Editing a nanobody against ribosomal silencing factor RsfS

The target, RsfS from Spirochaetota: MTDRLKVEEQEIVDISRECAQVLSEKKGLDIVIMDLRCVNSYLDYFLIATGNSRIHCRSMARDAEKFIHSKGLRQRNKPDYESGWIILDFNELIVHIFTHELREYYQLERLWGDATEITY

The starting nanobody: EVQLQESGGGLVQAGGSLRLSCAASGRTDIINFMGWFRQAPGKEREFVAEINLNGGSTYYADSVKGRFTISRDNAKNTVYLQMNSLKPEDTAVYYCAAFHVLSPWDKYWGQGTQVTVSS

Folding the sequences together gives this model.
Amino acid sequence: MTDRLKVEEQEIVDISRECAQVLSEKKGLDIVIMDLRCVNSYLDYFLIATGNSRIHCRSMARDAEKFIHSKGLRQRNKPDYESGWIILDFNELIVHIFTHELREYYQLERLWGDATEITY
Amino acid sequence: EVQLQESGGGLVQAGGSLRLSCAASGRTDIINFMGWFRQAPGKEREFVAEINLNGGSTYYADSVKGRFTISRDNAKNTVYLQMNSLKPEDTAVYYCAAFHVLSPWDKYWGQGTQVTVSS
């Protein structure tokens, strides 16, 4: 499905950018969108953000979920909202919300030095 | 497609030490973190310690910081848990776990090894 995949790809990129703005308005820090399609055959996009506490991460995650659900994307997982690493899996877009400590520990963005960062 | 084999459990007196090992085999290219969880009778499985296989950085539960040390031998695809100053509260089945950071919900688990700390 060439043309339909291209249309859905652009919609995911747009949703990712808008979700990054939602997180920024919620005072999320170090917000990054990564295009992983060139470096991984099973992943498309990551949106990564840092909260200043577990409570803040939970609040960011709830806002991101509400926004992305309003765009019609199906969530595949039940997140651990009390952890310092909240994962929202929407298939083509995976949102990662970390406390600062766990963002430094897991270093997701260092796994693909050649991955393309999307501006928002 | 990752198999994990724990060893090193046993009975030890309070204040003593044990070293657990977990050897990974199979498709080890699909994991980049390994660690330990434990489950005491009647309690939920809880996180103990974890190591990044690529950089060697570690992360510990508060209850074990300063007493337990996780390490890795890259050549053997093996991680170790050095447990010092053991307390009766550390008595549990210890499970090795492995995962890829991109799929942390899909962990591979070992069979578990019993650690019993007597007063």

The site spans the target's helical residues Glu101, Leu102, Tyr105, Tyr106, Leu108 and Leu111, strand residues including Phe46, Trp85 and Ile87, and Trp112 in a loop. Numbering is sequential along each chain, with no antibody scheme. Every structure and binding effect here is computed rather than measured. Each mutant carries one nanobody edit and is compared with the current lead, initially the starting design.

What does Val101Trp do in CDR3?

Result: It is predicted to weaken binding. Valine nestles against target Trp85, Tyr106, Leu108 and Leu111, whereas the mutant cannot be placed reliably. An indole is probably too bulky for this hydrophobic hollow.

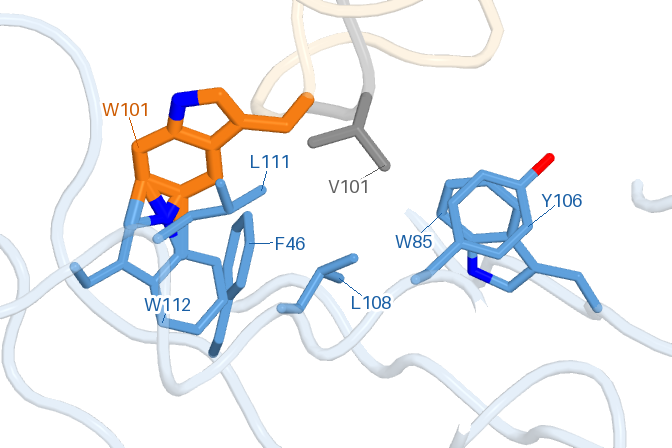
Val101Trp, with the old side chain gray, the new one orange and target residues blue, including Trp85, Tyr106, Leu108 and Leu111. Here and below, any dashes link polar atoms that lie close in one sampled model; a bond that most other predictions lack is treated as absent in the text.

How does Asn54Asp fare in CDR2?

Result: Predicted binding is improved, and this mutant becomes the current lead. Neither residue touches the target consistently, and binder Glu50 loses its hydrogen bonding and packing with target Tyr105. The contacts do not explain the gain.

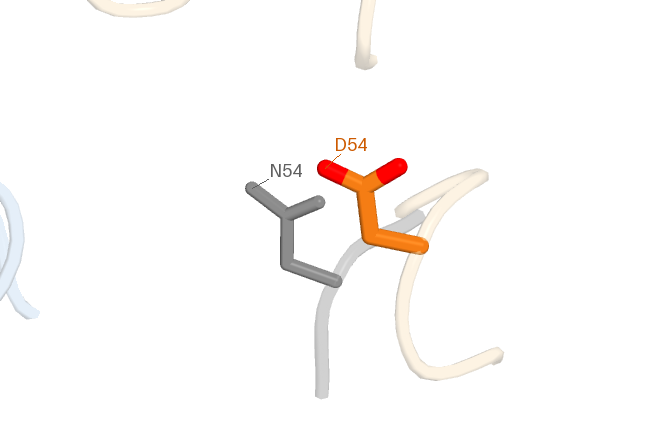
Asn54Asp, with no target residue near enough to draw.

Does Ile51Asn, also in CDR2, make a difference?

Result: Predicted binding is essentially unchanged, and Ile51 stays. Both side chains only graze target Tyr105, which suggests that this position contributes little directly.

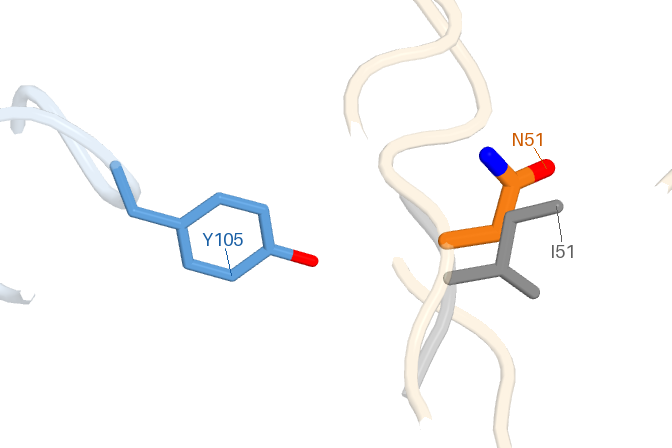
Ile51Asn beside target Tyr105.

What follows from Leu102Arg in CDR3?

Result: The mutant is a far poorer predicted binder. Leucine rests against target Leu111 and Trp112, and with arginine no dependable binding arrangement emerges. This greasy patch probably cannot compensate for burying a charge.

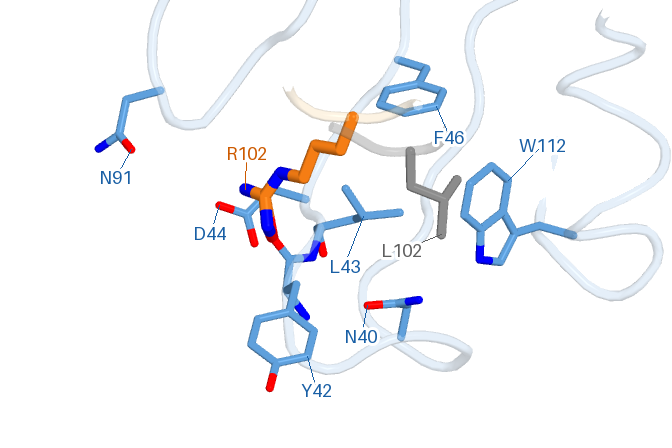
Leu102Arg with target residues including Leu43, Asp44, Phe46 and Trp112.

How does the CDR2 edit Ser57Arg compare?

Result: Predicted binding stays about level, so serine is kept. Serine only brushes target Tyr105, while arginine lies against it and hydrogen-bonds to the backbone of target Glu104 and Tyr105. The cost of immobilizing a long, flexible side chain may cancel these gains.

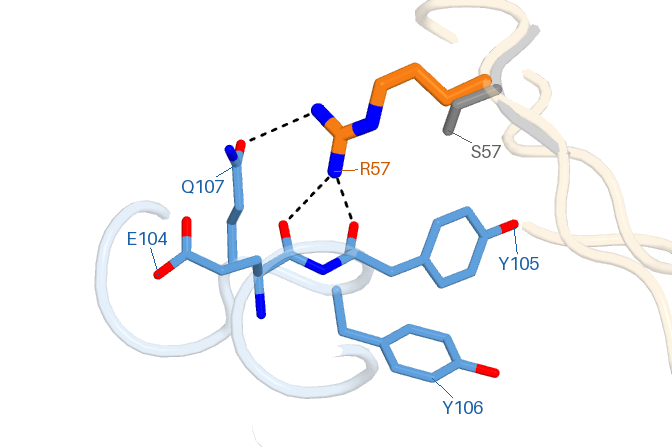
Ser57Arg with target Glu104, Tyr105, Tyr106 and Gln107.

What is the effect of Lys107Pro in CDR3?

Result: Predicted binding is sharply reduced. Lysine has no lasting contact with the target, yet the mutant's placement becomes uncertain. Proline restricts the backbone and removes an amide hydrogen, so it may distort the loop that presents the contacting residues.

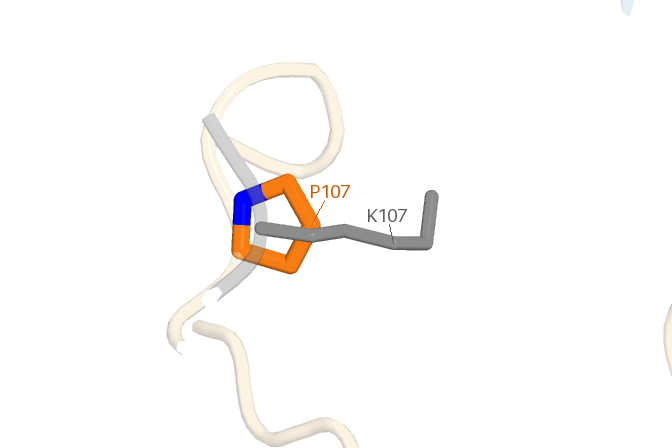
Lys107Pro, with no target residue within drawing range.

What happens with Tyr59Thr in CDR2?

Result: This mutant is a poorer predicted binder. The tyrosine ring lies across target Glu101, Leu102 and Tyr105, and the model cannot settle on a complex without it. Threonine is probably too short to cover that helical surface.

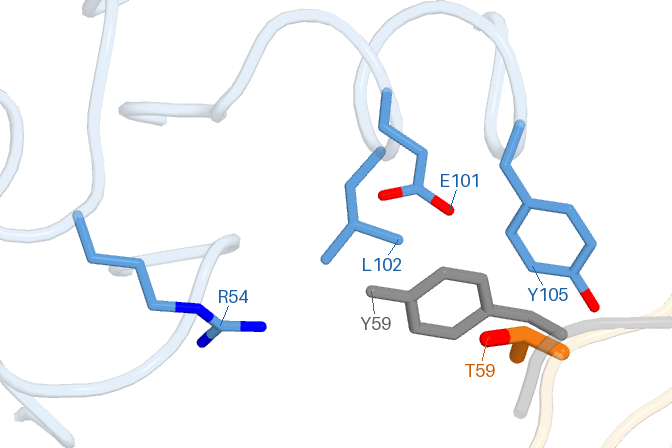
Tyr59Thr with target Arg54, Glu101, Leu102 and Tyr105.

How does Trp105Val fare in CDR3?

Result: It is predicted to strengthen binding, and the current lead becomes Asn54Asp + Trp105Val. Tryptophan touches target Ile87 and Ile94, while valine keeps only Ile87. Elsewhere, binder Ser57 gains a backbone hydrogen bond with target Tyr105. A smaller hydrophobic residue may let the nanobody seat more comfortably.

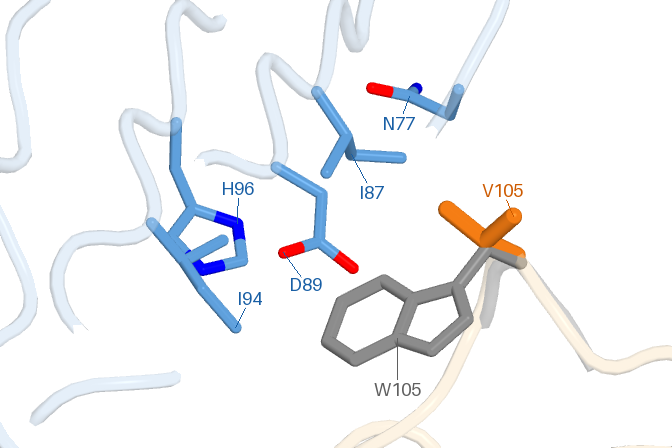
Trp105Val with target Asn77, Ile87, Asp89, Ile94 and His96.

What does Glu50Lys do in CDR2?

Result: It is predicted to weaken binding greatly. Glutamate hydrogen-bonds to target Tyr106 and leans against it, but the lysine mutant has no trustworthy placement. A carboxylate can accept a hydrogen bond from a tyrosine hydroxyl and a charged lysine cannot, which may account for the loss.

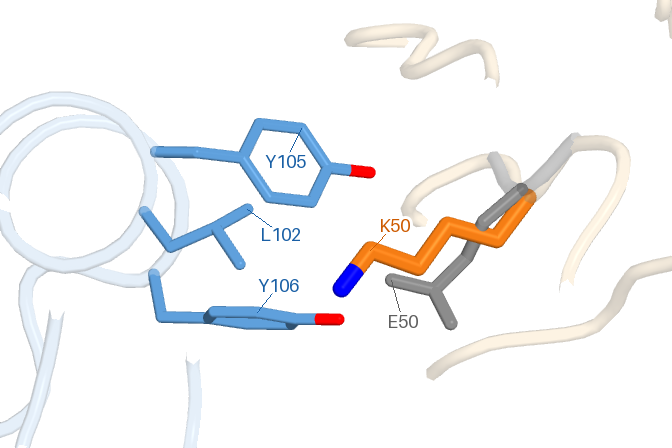
Glu50Lys laid onto the earlier design's pose, with target Leu102, Tyr105 and Tyr106.

How does the CDR3 edit Phe99Leu compare?

Result: Predicted binding is reduced. Phenylalanine meets target Trp85, whereas leucine holds no persistent contact, and binder Leu102 also loses touch with target Leu111. The ring may both reach the target and brace the loop.

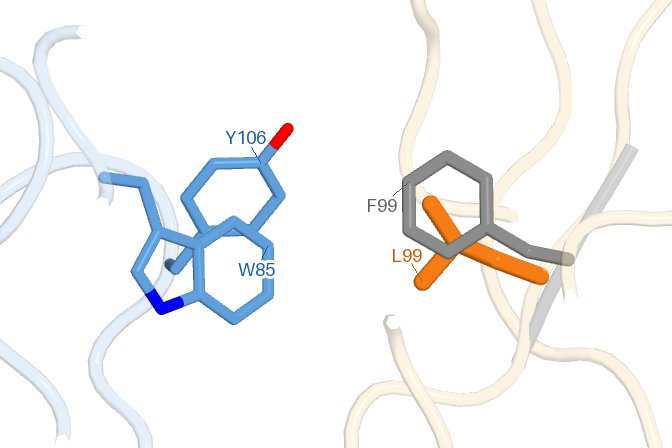
Phe99Leu with target Trp85 and Tyr106.

What comes of Phe33Trp in CDR1?

Result: The mutant is a much poorer predicted binder. Phenylalanine sits against target Tyr105 and Tyr106, and with tryptophan the complex is ill defined. The larger ring system probably crowds the tyrosines.

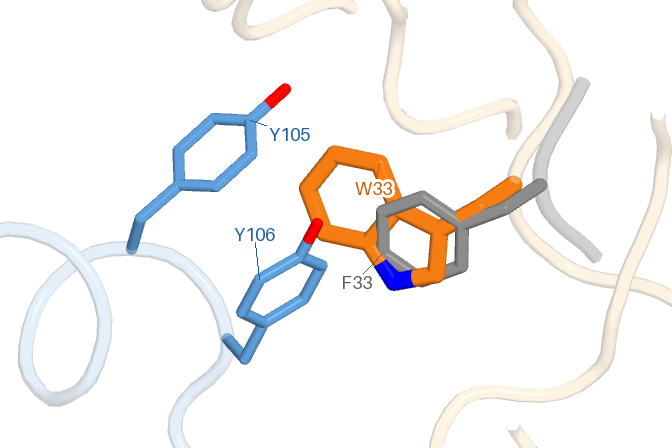
Phe33Trp with target Tyr105 and Tyr106.

And what of Phe33Glu at the same position?

Result: Predicted binding is again greatly reduced. The ring that meets target Tyr105 and Tyr106 is gone, and no reliable complex is found. Together, the two mutants suggest that this spot needs both a nonpolar face and a particular size.

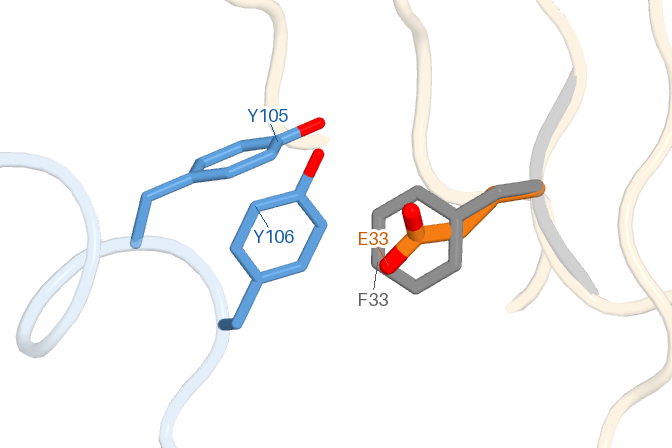
Phe33Glu laid onto the earlier design's pose, with target Tyr105 and Tyr106.

What is the effect of Phe99Ile in CDR3?

Result: It is predicted to weaken binding severely. Phenylalanine's contact with target Trp85 gives way to an uncertain placement of the whole nanobody. Neither aliphatic replacement seems to substitute for the ring, and isoleucine's branching near the backbone may add strain.

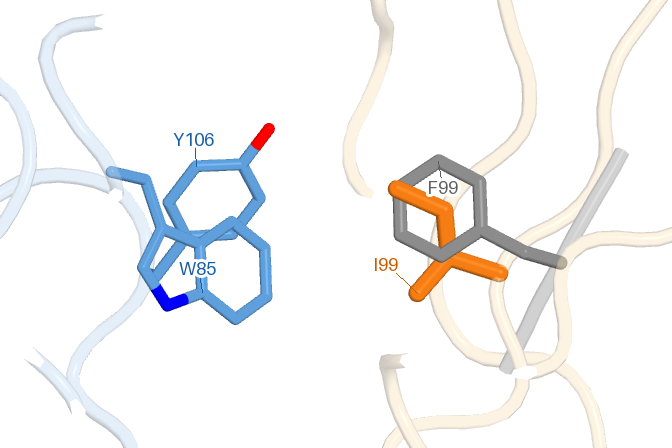
Phe99Ile with target Trp85 and Tyr106.

How does Asn52Asp fare in CDR2?

Result: This is a far poorer predicted binder. Asparagine only skims target Tyr105, yet the mutant cannot be positioned with confidence. So faint a contact does not explain the drop, though an extra charge near binder Glu50 and Asp54 might be unfavorable.

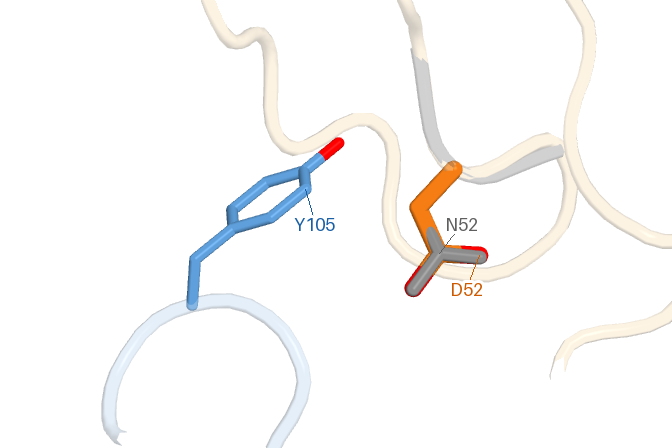
Asn52Asp laid onto the earlier design's pose, with target Tyr105.

What happens with Pro104Arg in CDR3?

Result: Predicted binding is strongly reduced. Proline fits against target Trp85 and Ile87, while arginine finds no stable partner, and binder Ser57 loses its backbone hydrogen bond with target Tyr105. Proline likely supplies both a compact nonpolar surface and a fixed bend in the loop.

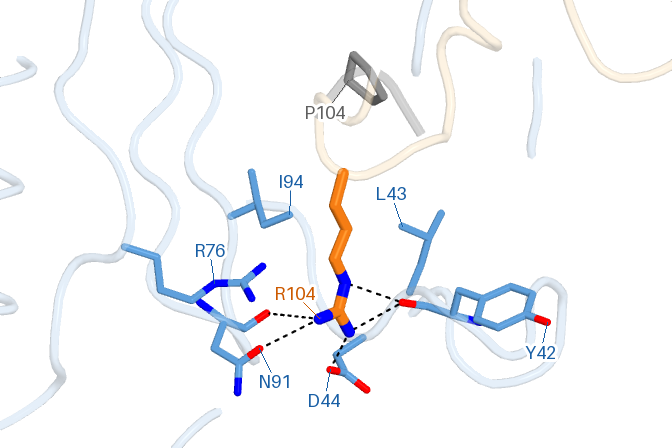
Pro104Arg, with the old binder laid onto the new pose and target residues including Tyr42, Asp44, Arg76 and Ile94.

Does Ser57Asp in CDR2 make a difference?

Result: Predicted binding is about the same, and the current lead stands. Aspartate keeps the backbone hydrogen bond with target Tyr105 and adds some packing against it. Since serine, arginine and aspartate fare alike, charge appears to matter little here.

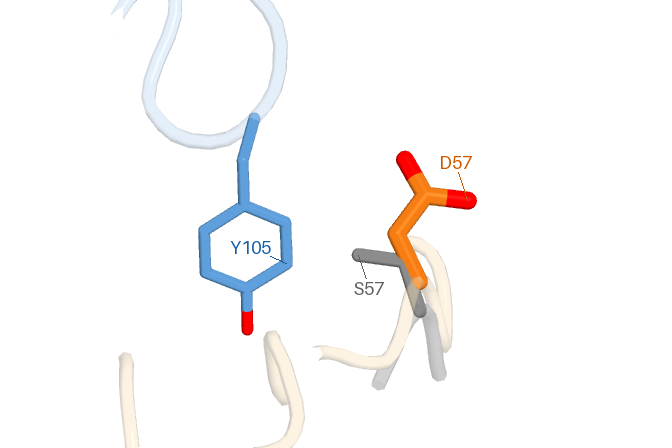
Ser57Asp beside target Tyr105.

What does Glu50Asp do in CDR2?

Result: It is predicted to strengthen binding greatly and joins the current lead. Glutamate engages only target Tyr106, whereas aspartate hydrogen-bonds to and rests against both Tyr105 and Tyr106, with a backbone hydrogen bond to Tyr105 as well. Binder Leu102 also gains contact with target Leu108, and binder Pro104 with target His96. The shorter acid may let the two surfaces close together.

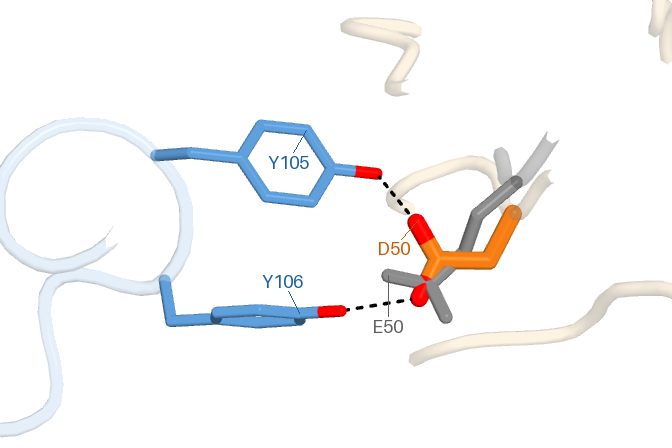
Glu50Asp with target Tyr105 and Tyr106.

The best design overall is Glu50Asp + Asn54Asp + Trp105Val, a far better predicted binder than the start, with a confidently modelled interface. Its sequence: EVQLQESGGGLVQAGGSLRLSCAASGRTDIINFMGWFRQAPGKEREFVADINLDGGSTYYADSVKGRFTISRDNAKNTVYLQMNSLKPEDTAVYYCAAFHVLSPVDKYWGQGTQVTVSS

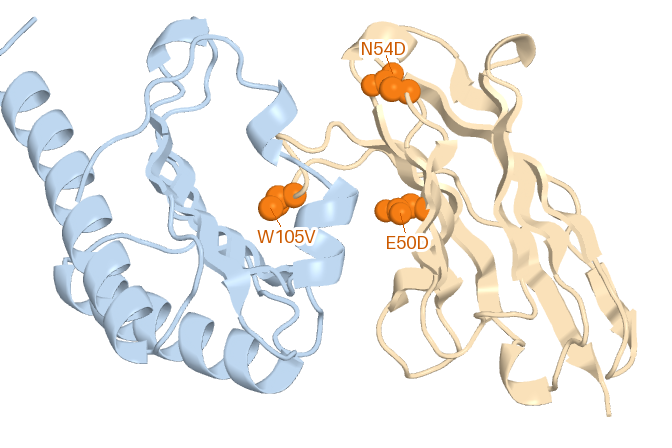
The final complex, with the target pale blue, the binder pale orange and the side chains that differ from the start as orange spheres.

The predictions favor a binder that surrounds target Tyr105 and Tyr106 with a short acid at position 50 and aromatic rings at Phe33 and Tyr59. In CDR3 they favor closely fitted nonpolar residues: Phe99 and Val101 against target Trp85 and Tyr106, Leu102 among target Phe46, Leu108, Leu111 and Trp112, and Pro104 and a small Val105 over target Ile87. The final model also pairs binder Glu44 with target Lys78 in a salt bridge and binder Tyr59 with target Arg54 in a hydrogen bond, though no mutant isolates either interaction. Aspartate is favored at binder position 54 for unclear reasons, and positions 51 and 57 tolerate the edits tried.

The predictions disfavor tryptophan at binder positions 33, 101 and 105, aliphatic replacements for Phe99, shortening Tyr59, a positive charge at 50, 102 or 104, an acid at 33 or 52, and proline at 107.